# Reshaping a minibinder against a CcmF C-terminal domain-containing protein

Our target was the cytochrome c-type biogenesis protein CcmF C-terminal domain-containing protein from Luteolibacter luteus.

Target sequence: MNPKPLHRSITFWSGIFVMGFITWAWRDSSMMTSGTHVGRVAGMNCEGFVGIRWFQKDTFFAQASFRRPLRSATRTPSFPIARIALVRGQGLPVDKHPSKRIPGLSEQNRIIGEMSYLRSENWIIFIPHWLLILAVAGTWAGVMAWRRRRIEKGLKGSSMGG

Starting minibinder: GLSEEEIEDKLFDRRVDYAMENGIDPDVAVVAISFLMLEESPDAIDVKIKPGEGYEELYEKLEEIMEEVKEEFEEELN

Every structure and binding outcome I describe was computed, and none was measured.

## 1. Two loop positions

With S41D+D46G, the modelled interface improved. Binder Ser41 had no lasting contact, whereas aspartate formed a salt bridge with target Arg71. At position 46, a backbone hydrogen bond with target Arg67 gave way to one with Ser65. Pairing opposite charges plausibly helped, but we cannot divide the credit between the mutations. This variant became the parent.

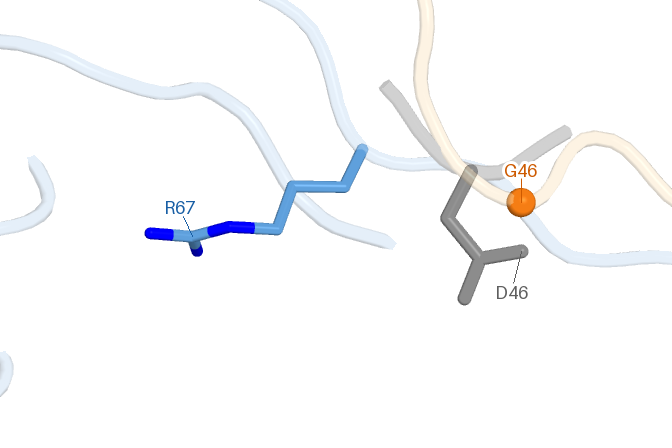
D46G near target Arg67, with the old side chain in gray, the new in orange and target residues in blue. In every panel, a dashed line is a polar contact in that particular model; the text counts only contacts that most of the models share.

## 2. Position 27, in helix 2

D27I ranked about level with the parent, which stayed. Isoleucine kept the contact with target Leu118 but gave up aspartate's salt bridge and hydrogen bond to Arg119. Elsewhere, binder Asp9 lost a salt bridge to target Arg110. Attractive as those pairings looked, they were apparently dispensable.

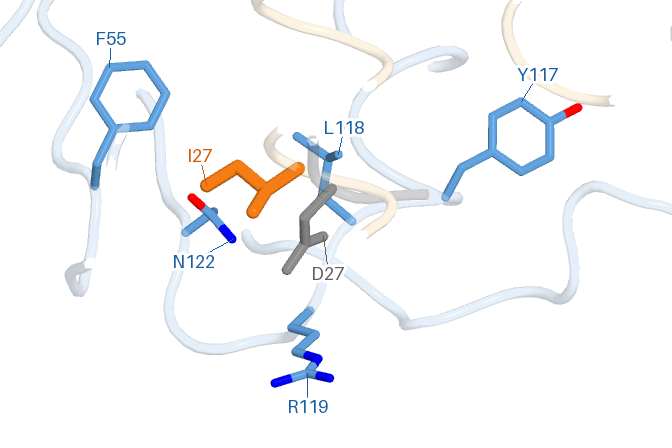
D27I with target Leu118 and Arg119.

## 3. Helix 1, a loop and the strand

E6D+A44E+K48R came out behind in the prediction and was dropped. In the parent, Glu6 had no regular partner, Ala44 grazed target Arg67 and Arg68, and Lys48 paired its backbone with target Ser65. The variant could not be placed reliably on the target, so we have no new contacts to explain the loss.

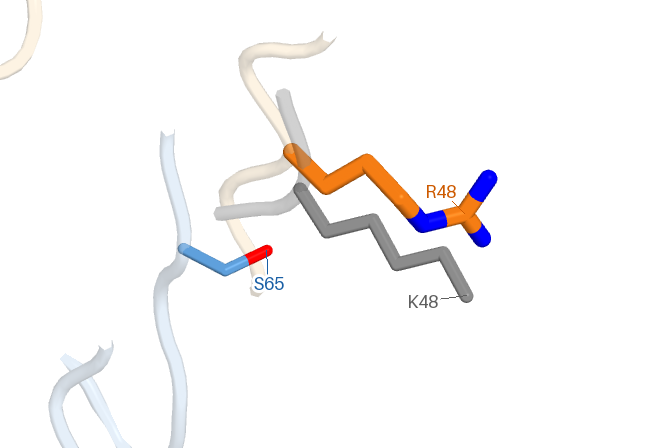
K48R beside target Ser65.

## 4. Positions 13, 17 and 43

For D13V+D17H+D43T, predicted affinity was essentially unchanged. Valine traded Asp13's hydrogen bond to target Ser99 for a nonpolar contact with Val94. Histidine lay against target Asp95, where Asp17 had only brushed His97, and threonine preserved the loop's contact with Pro69. Removing three acids brought no net benefit, and the parent remained.

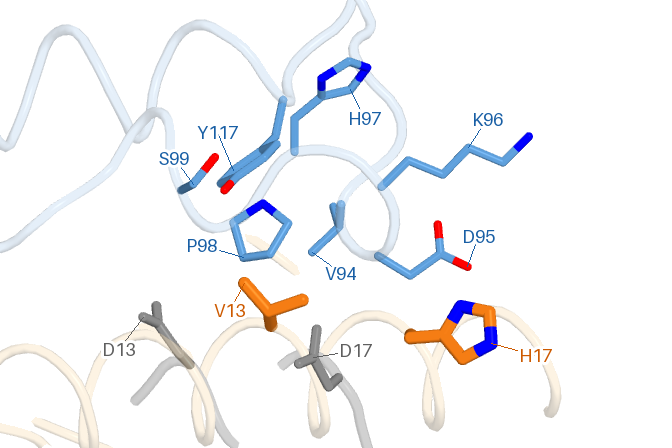
D13V and D17H with target Val94, Asp95, His97 and Ser99.

## 5. Position 17, in helix 1

D17W was expected to be a stronger binder. Where aspartate had hardly reached target His97, tryptophan rested against Val94, Asp95 and Lys96. Its neighbours gained too: binder Asp13 contacted and hydrogen-bonded to target Tyr117, and binder Arg14 bonded to the backbone of target Lys96.

Here we can credit a single mutation. The broad indole ring probably covered loop surface that a short acid left exposed. Trp17 was carried forward into the new parent.

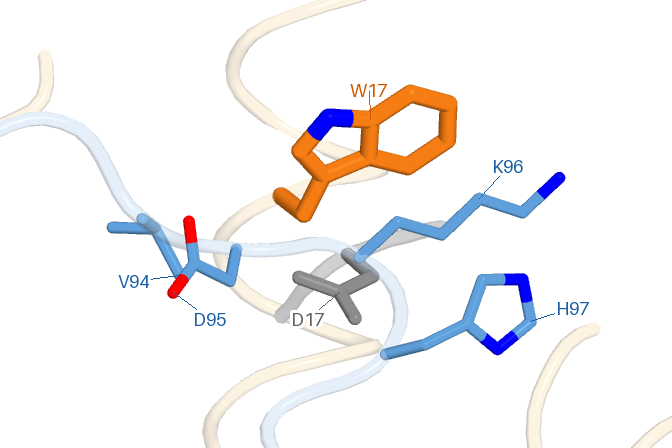
D17W alongside target Val94, Asp95, Lys96 and His97.

## 6. Positions 32, 44 and 55

A32L+A44K+Y55H left the modelled interface no better or worse. In helix 2, leucine touched target Phe61 where alanine had touched Phe60. In helix 3, histidine took over tyrosine's contact with Phe60, while the loop's new lysine only skimmed target residues 67 to 69. The two phenylalanines seemed to accept different partners, and we kept the parent.

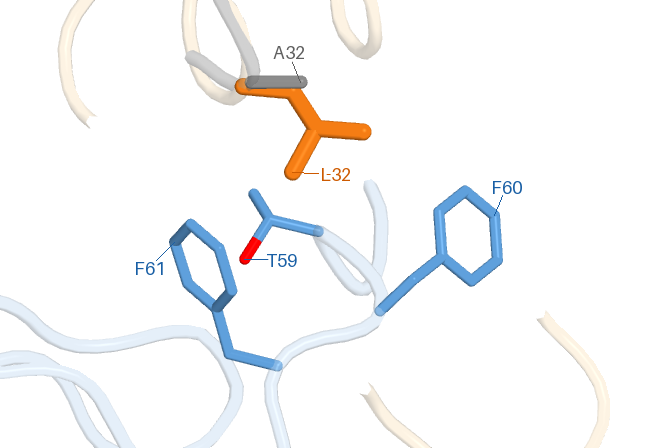
A32L near target Phe60 and Phe61.

## 7. Positions 5, 13 and 59

E5W+D13L+Y59I came out roughly even in the prediction and was not retained. Trp5 lost glutamate's hydrogen bond to target Arg71 but stayed against it, also reaching Pro103 and Arg110. Ile59 met target Phe61 instead of Phe60.

Notice position 13. Leucine touched the same target residues as aspartate, Val94, Pro98, Arg101 and Tyr117, without the salt bridge or hydrogen bond. Filling that space may have mattered as much as charge.

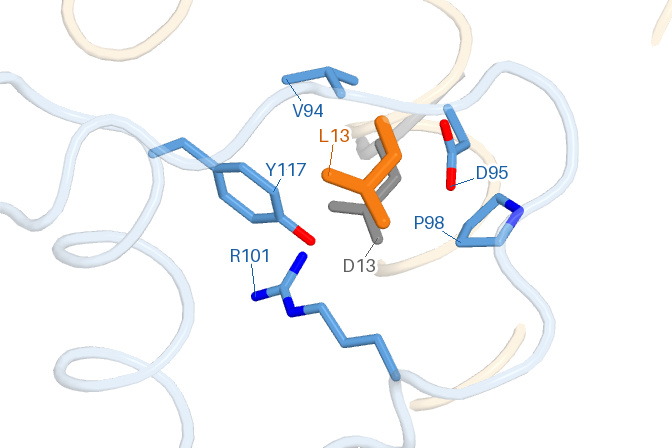
D13L among target Val94, Pro98, Arg101 and Tyr117.

## 8. Position 44, in a loop

A44S made no appreciable difference to predicted affinity, so the parent stood. Serine, like alanine, made only glancing contact with target Arg67 and Arg68. Binder Glu8 and Asp41 lost their salt bridges to Arg68 while some nonpolar contacts appeared elsewhere, a reminder that contacts can shift without moving the ranking.

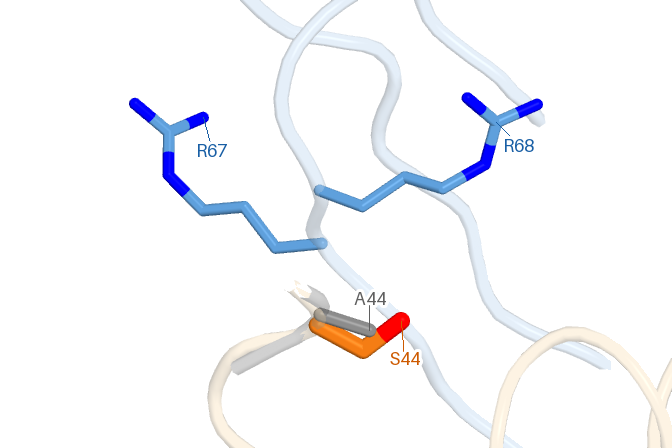
A44S beside target Arg67 and Arg68.

## 9. Positions 17 and 44

W17R+A44G ranked far worse and was discarded. Arginine scarcely touched target Val94 and Pro98, leaving tryptophan's contacts with Asp95 and Lys96 unreplaced. The gains binder Asp13 and Arg14 had made with Trp17 vanished too. Gly44 remained as peripheral as alanine.

Given variant 5, I suspect the missing ring, since a flexible, charged chain is a poor substitute for a flat surface. Still, glycine could have contributed by loosening its loop.

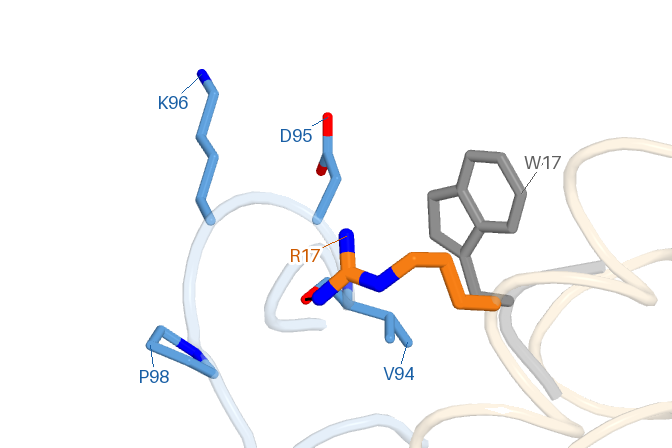
W17R with target Val94, Asp95, Lys96 and Pro98.

## 10. Positions 5 and 8

With E5T+E8I, the modelled interface held steady. Both new helix 1 residues touched target Arg71, but Glu5's hydrogen bond to it disappeared, as did Glu8's salt bridges to Arg68 and Arg71. Exposed salt bridges compete with water, which may explain why losing them cost so little. The parent stayed.

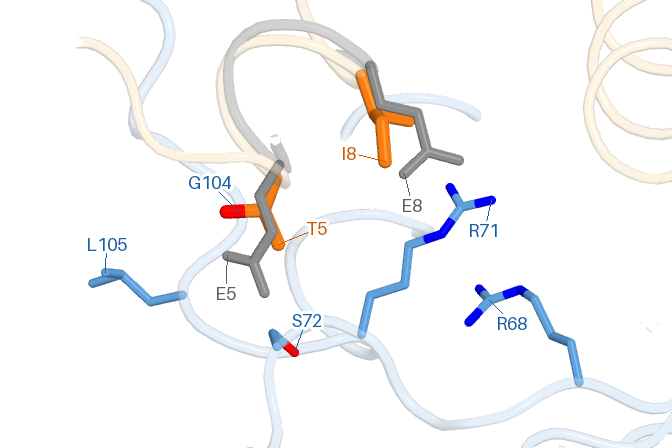
E5T and E8I near target Arg68 and Arg71.

## 11. Positions 8 and 62

E8K+L62M ranked much the same as the parent and was set aside. Lysine reversed the charge, replacing salt bridges to target Arg68 and Arg71 with simple contact against Arg71. In helix 3, methionine did not maintain leucine's contact with target Phe60. Neither original side chain appeared essential.

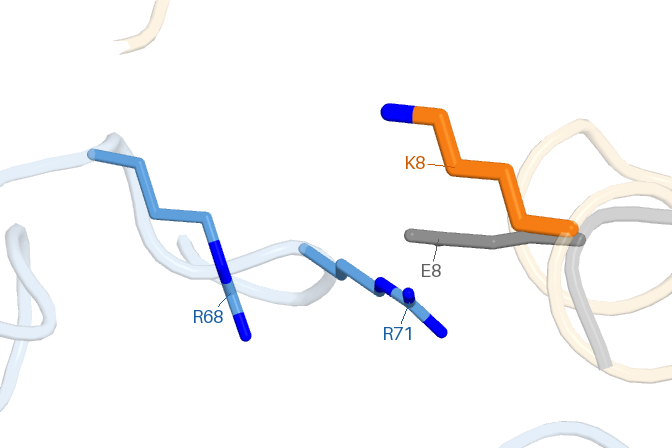
E8K with target Arg68 and Arg71.

## 12. Three sites along helix 1

E5K+K10R+R14Y was expected to bind about as well as the parent, which we kept. Lys5 left target Arg71 for Ser72, a hydrogen bond to Gly104 and a salt bridge with Glu107, though it approached the like-charged Arg110. Arg10 found no stable partner, where lysine had brushed target Pro98. Tyr14 still touched target Lys96 but lacked arginine's hydrogen bonds to Lys96 and His97. Gains and losses may have cancelled.

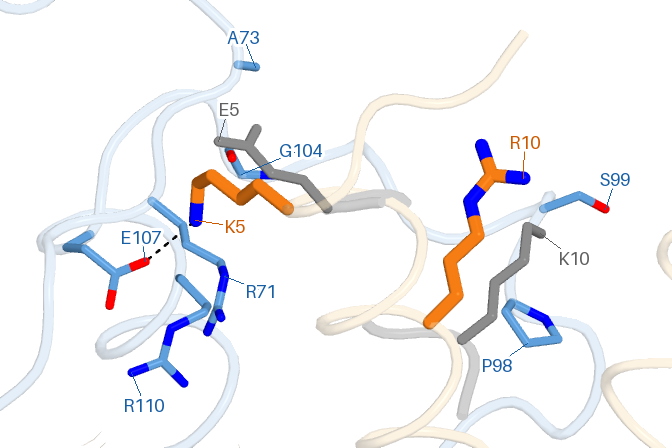
E5K and K10R with target Arg71, Pro98, Gly104, Glu107 and Arg110.

## 13. Position 5, in helix 1

Predicted affinity stayed about the same with E5N. Asparagine touched target Arg71 and Arg110 without glutamate's hydrogen bond. Meanwhile, binder Glu4 and Asp41 formed salt bridges with Arg71, so nearby acids may have compensated. The mutation was not carried forward.

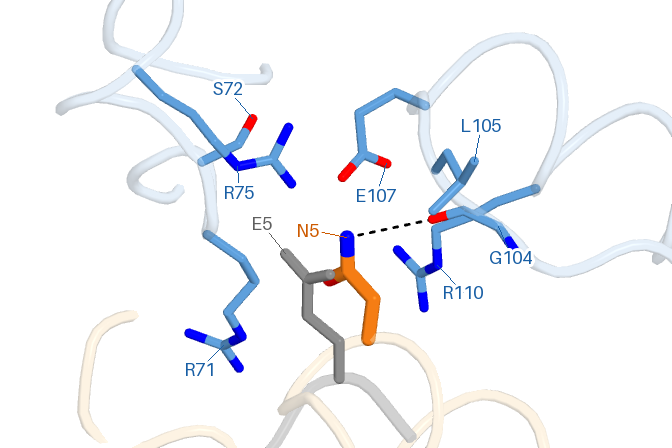
E5N near target Arg71 and Arg110.

## 14. Position 10, in helix 1

K10T came out neither ahead nor behind in the prediction. Lysine had only grazed target Pro98, and the shorter threonine made no consistent contact. There was apparently little to lose here, and the parent was unchanged.

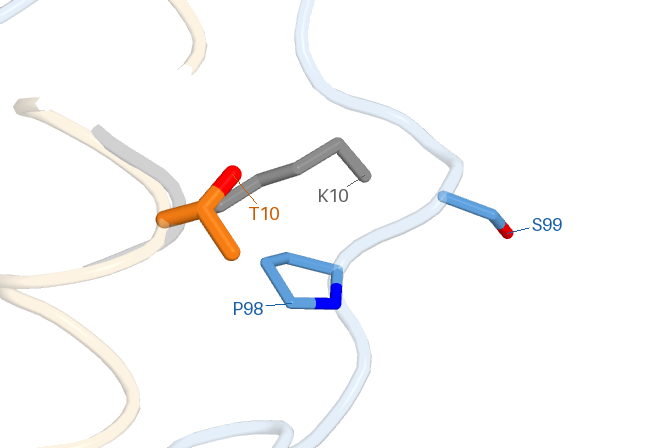
K10T near target Pro98 and Ser99.

## 15. Positions 5, 14 and 16

E5D+R14D+V16F was expected to be a weaker binder. Asp5 formed a salt bridge with target Arg71, and Phe16 touched Val94 as valine had. Asp14, however, lost all of arginine's contacts with target Lys96 and His97. Binder Phe12 also left target Glu114, and binder Asp13 lost its polar links to Arg101 and Tyr117.

The short acid or the bulkier phenylalanine may have unsettled this stretch of helix, but neither was tested alone. The parent remained.

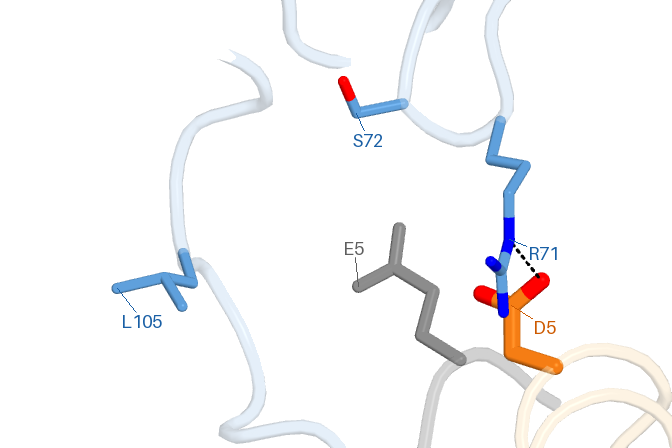
E5D beside target Arg71 and Ser72.

## 16. Positions 9, 12 and 58

The modelled interface deteriorated with D9E+F12Q+L58D, and the variant was dropped. Glu9 lost aspartate's salt bridge to target Arg71 and hardly reached Arg101. Gln12 hydrogen-bonded to target Glu114, which the phenylalanine had rested against, and binder Asp13 lost hold of target Tyr117. In helix 3, Asp58 put a charge against target Phe60, which leucine had lightly touched.

Replacing two hydrophobic residues with polar ones is a plausible cause, though the three effects cannot be separated.

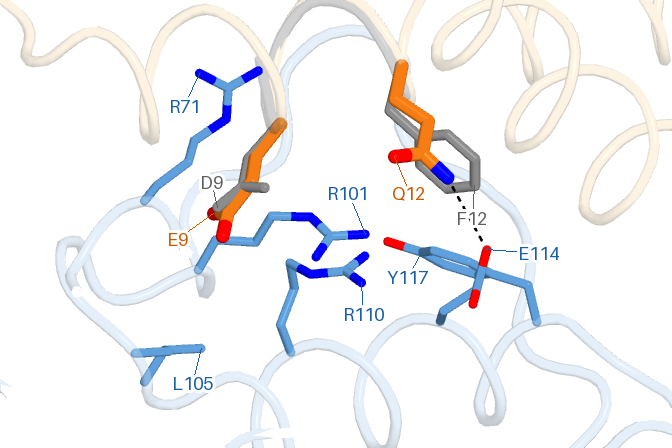
D9E and F12Q with target Arg71, Arg101, Glu114 and Tyr117.

## 17. Positions 9, 35 and 55

D9S+F35W+Y55L ranked on a par with the parent, which stayed. Ser9 lost the salt bridge to target Arg71 but hydrogen-bonded to Arg101. In helix 2, Trp35 retained phenylalanine's contacts with target His37, Phe61, Ala64 and Phe66, adding Ser65 and a hydrogen bond to His37. Leu55 replaced tyrosine against target Phe60. The larger ring fitted, but the combination offered no net gain.

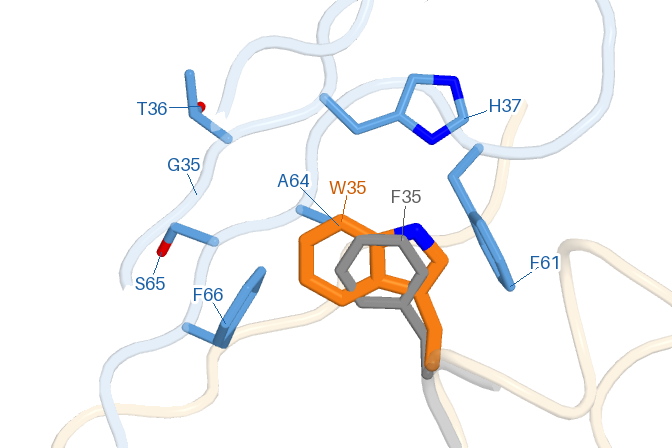
F35W among target His37, Phe61, Ala64, Ser65 and Phe66.

## 18. Helix 2 and the strand

For P26R+L38I+I49F, predicted affinity was higher. Pro26 had only skirted target Tyr117 and Leu118. Arginine hydrogen-bonded to the backbones of Gly91, Leu92 and Tyr117 and lay against Gly91 and Arg119, despite sharing the latter's charge. Ile38 kept leucine's contacts with target Phe66 and Arg68, and Phe49 kept isoleucine's with Phe61.

Arginine's reach and multiple hydrogen-bond donors make it the likeliest contributor, but it was never isolated. All three mutations were carried forward.

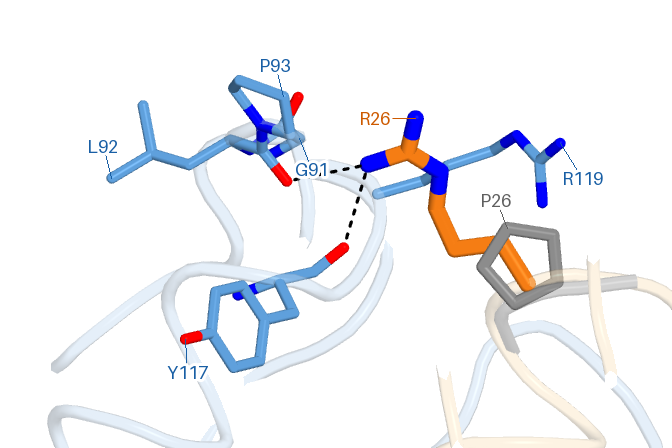
P26R with target Gly91, Leu92, Tyr117 and Arg119.

## The best design and what the predictions favor

Variant 18 was the best overall, carrying S41D+D46G+D17W+P26R+L38I+I49F. It ranked far better than the starting design, with a confidently predicted interface.

Final sequence: GLSEEEIEDKLFDRRVWYAMENGIDRDVAVVAISFLMIEEDPDAIGVKFKPGEGYEELYEKLEEIMEEVKEEFEEELN

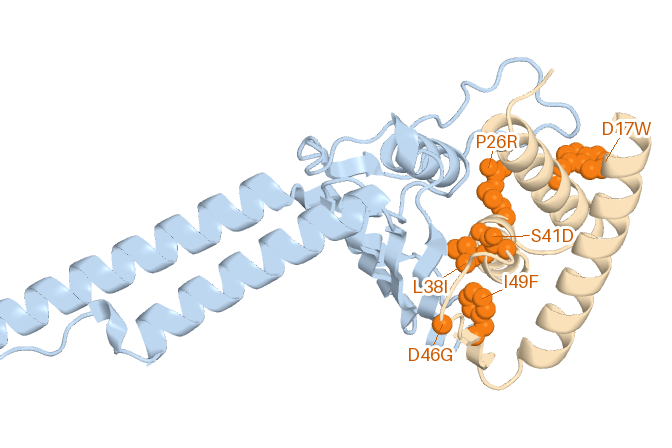
The final complex, with the target pale blue, the binder pale orange and side chains that differ from the start as orange spheres.

So what does this target want? Most clearly, the predictions favor a broad aromatic at binder position 17, with tryptophan covering target Val94 to Lys96. Nearby, they support keeping Phe12 and having aspartate or leucine at 13 against target Arg101 and Tyr117. With less certainty, they favor Arg26 bonding to the target backbone and Asp41, introduced alongside Gly46, near target Arg68 and Arg71.

The rest of the modelled interface relied on backbone pairing between binder residues 45 to 52 and target residues 60 to 67, and on mostly hydrophobic side chains at 32, 35, 38, 49, 55, 58 and 59 around target Phe60, Phe61 and Phe66. Positions 5, 8, 10 and 27 tolerated substitution, so individual salt bridges seem a low priority.

Although each was tested only in combination, the predictions caution against arginine at 17, aspartate at 14 together with phenylalanine at 16, polar replacements at 12 and 58, and the trio E6D+A44E+K48R.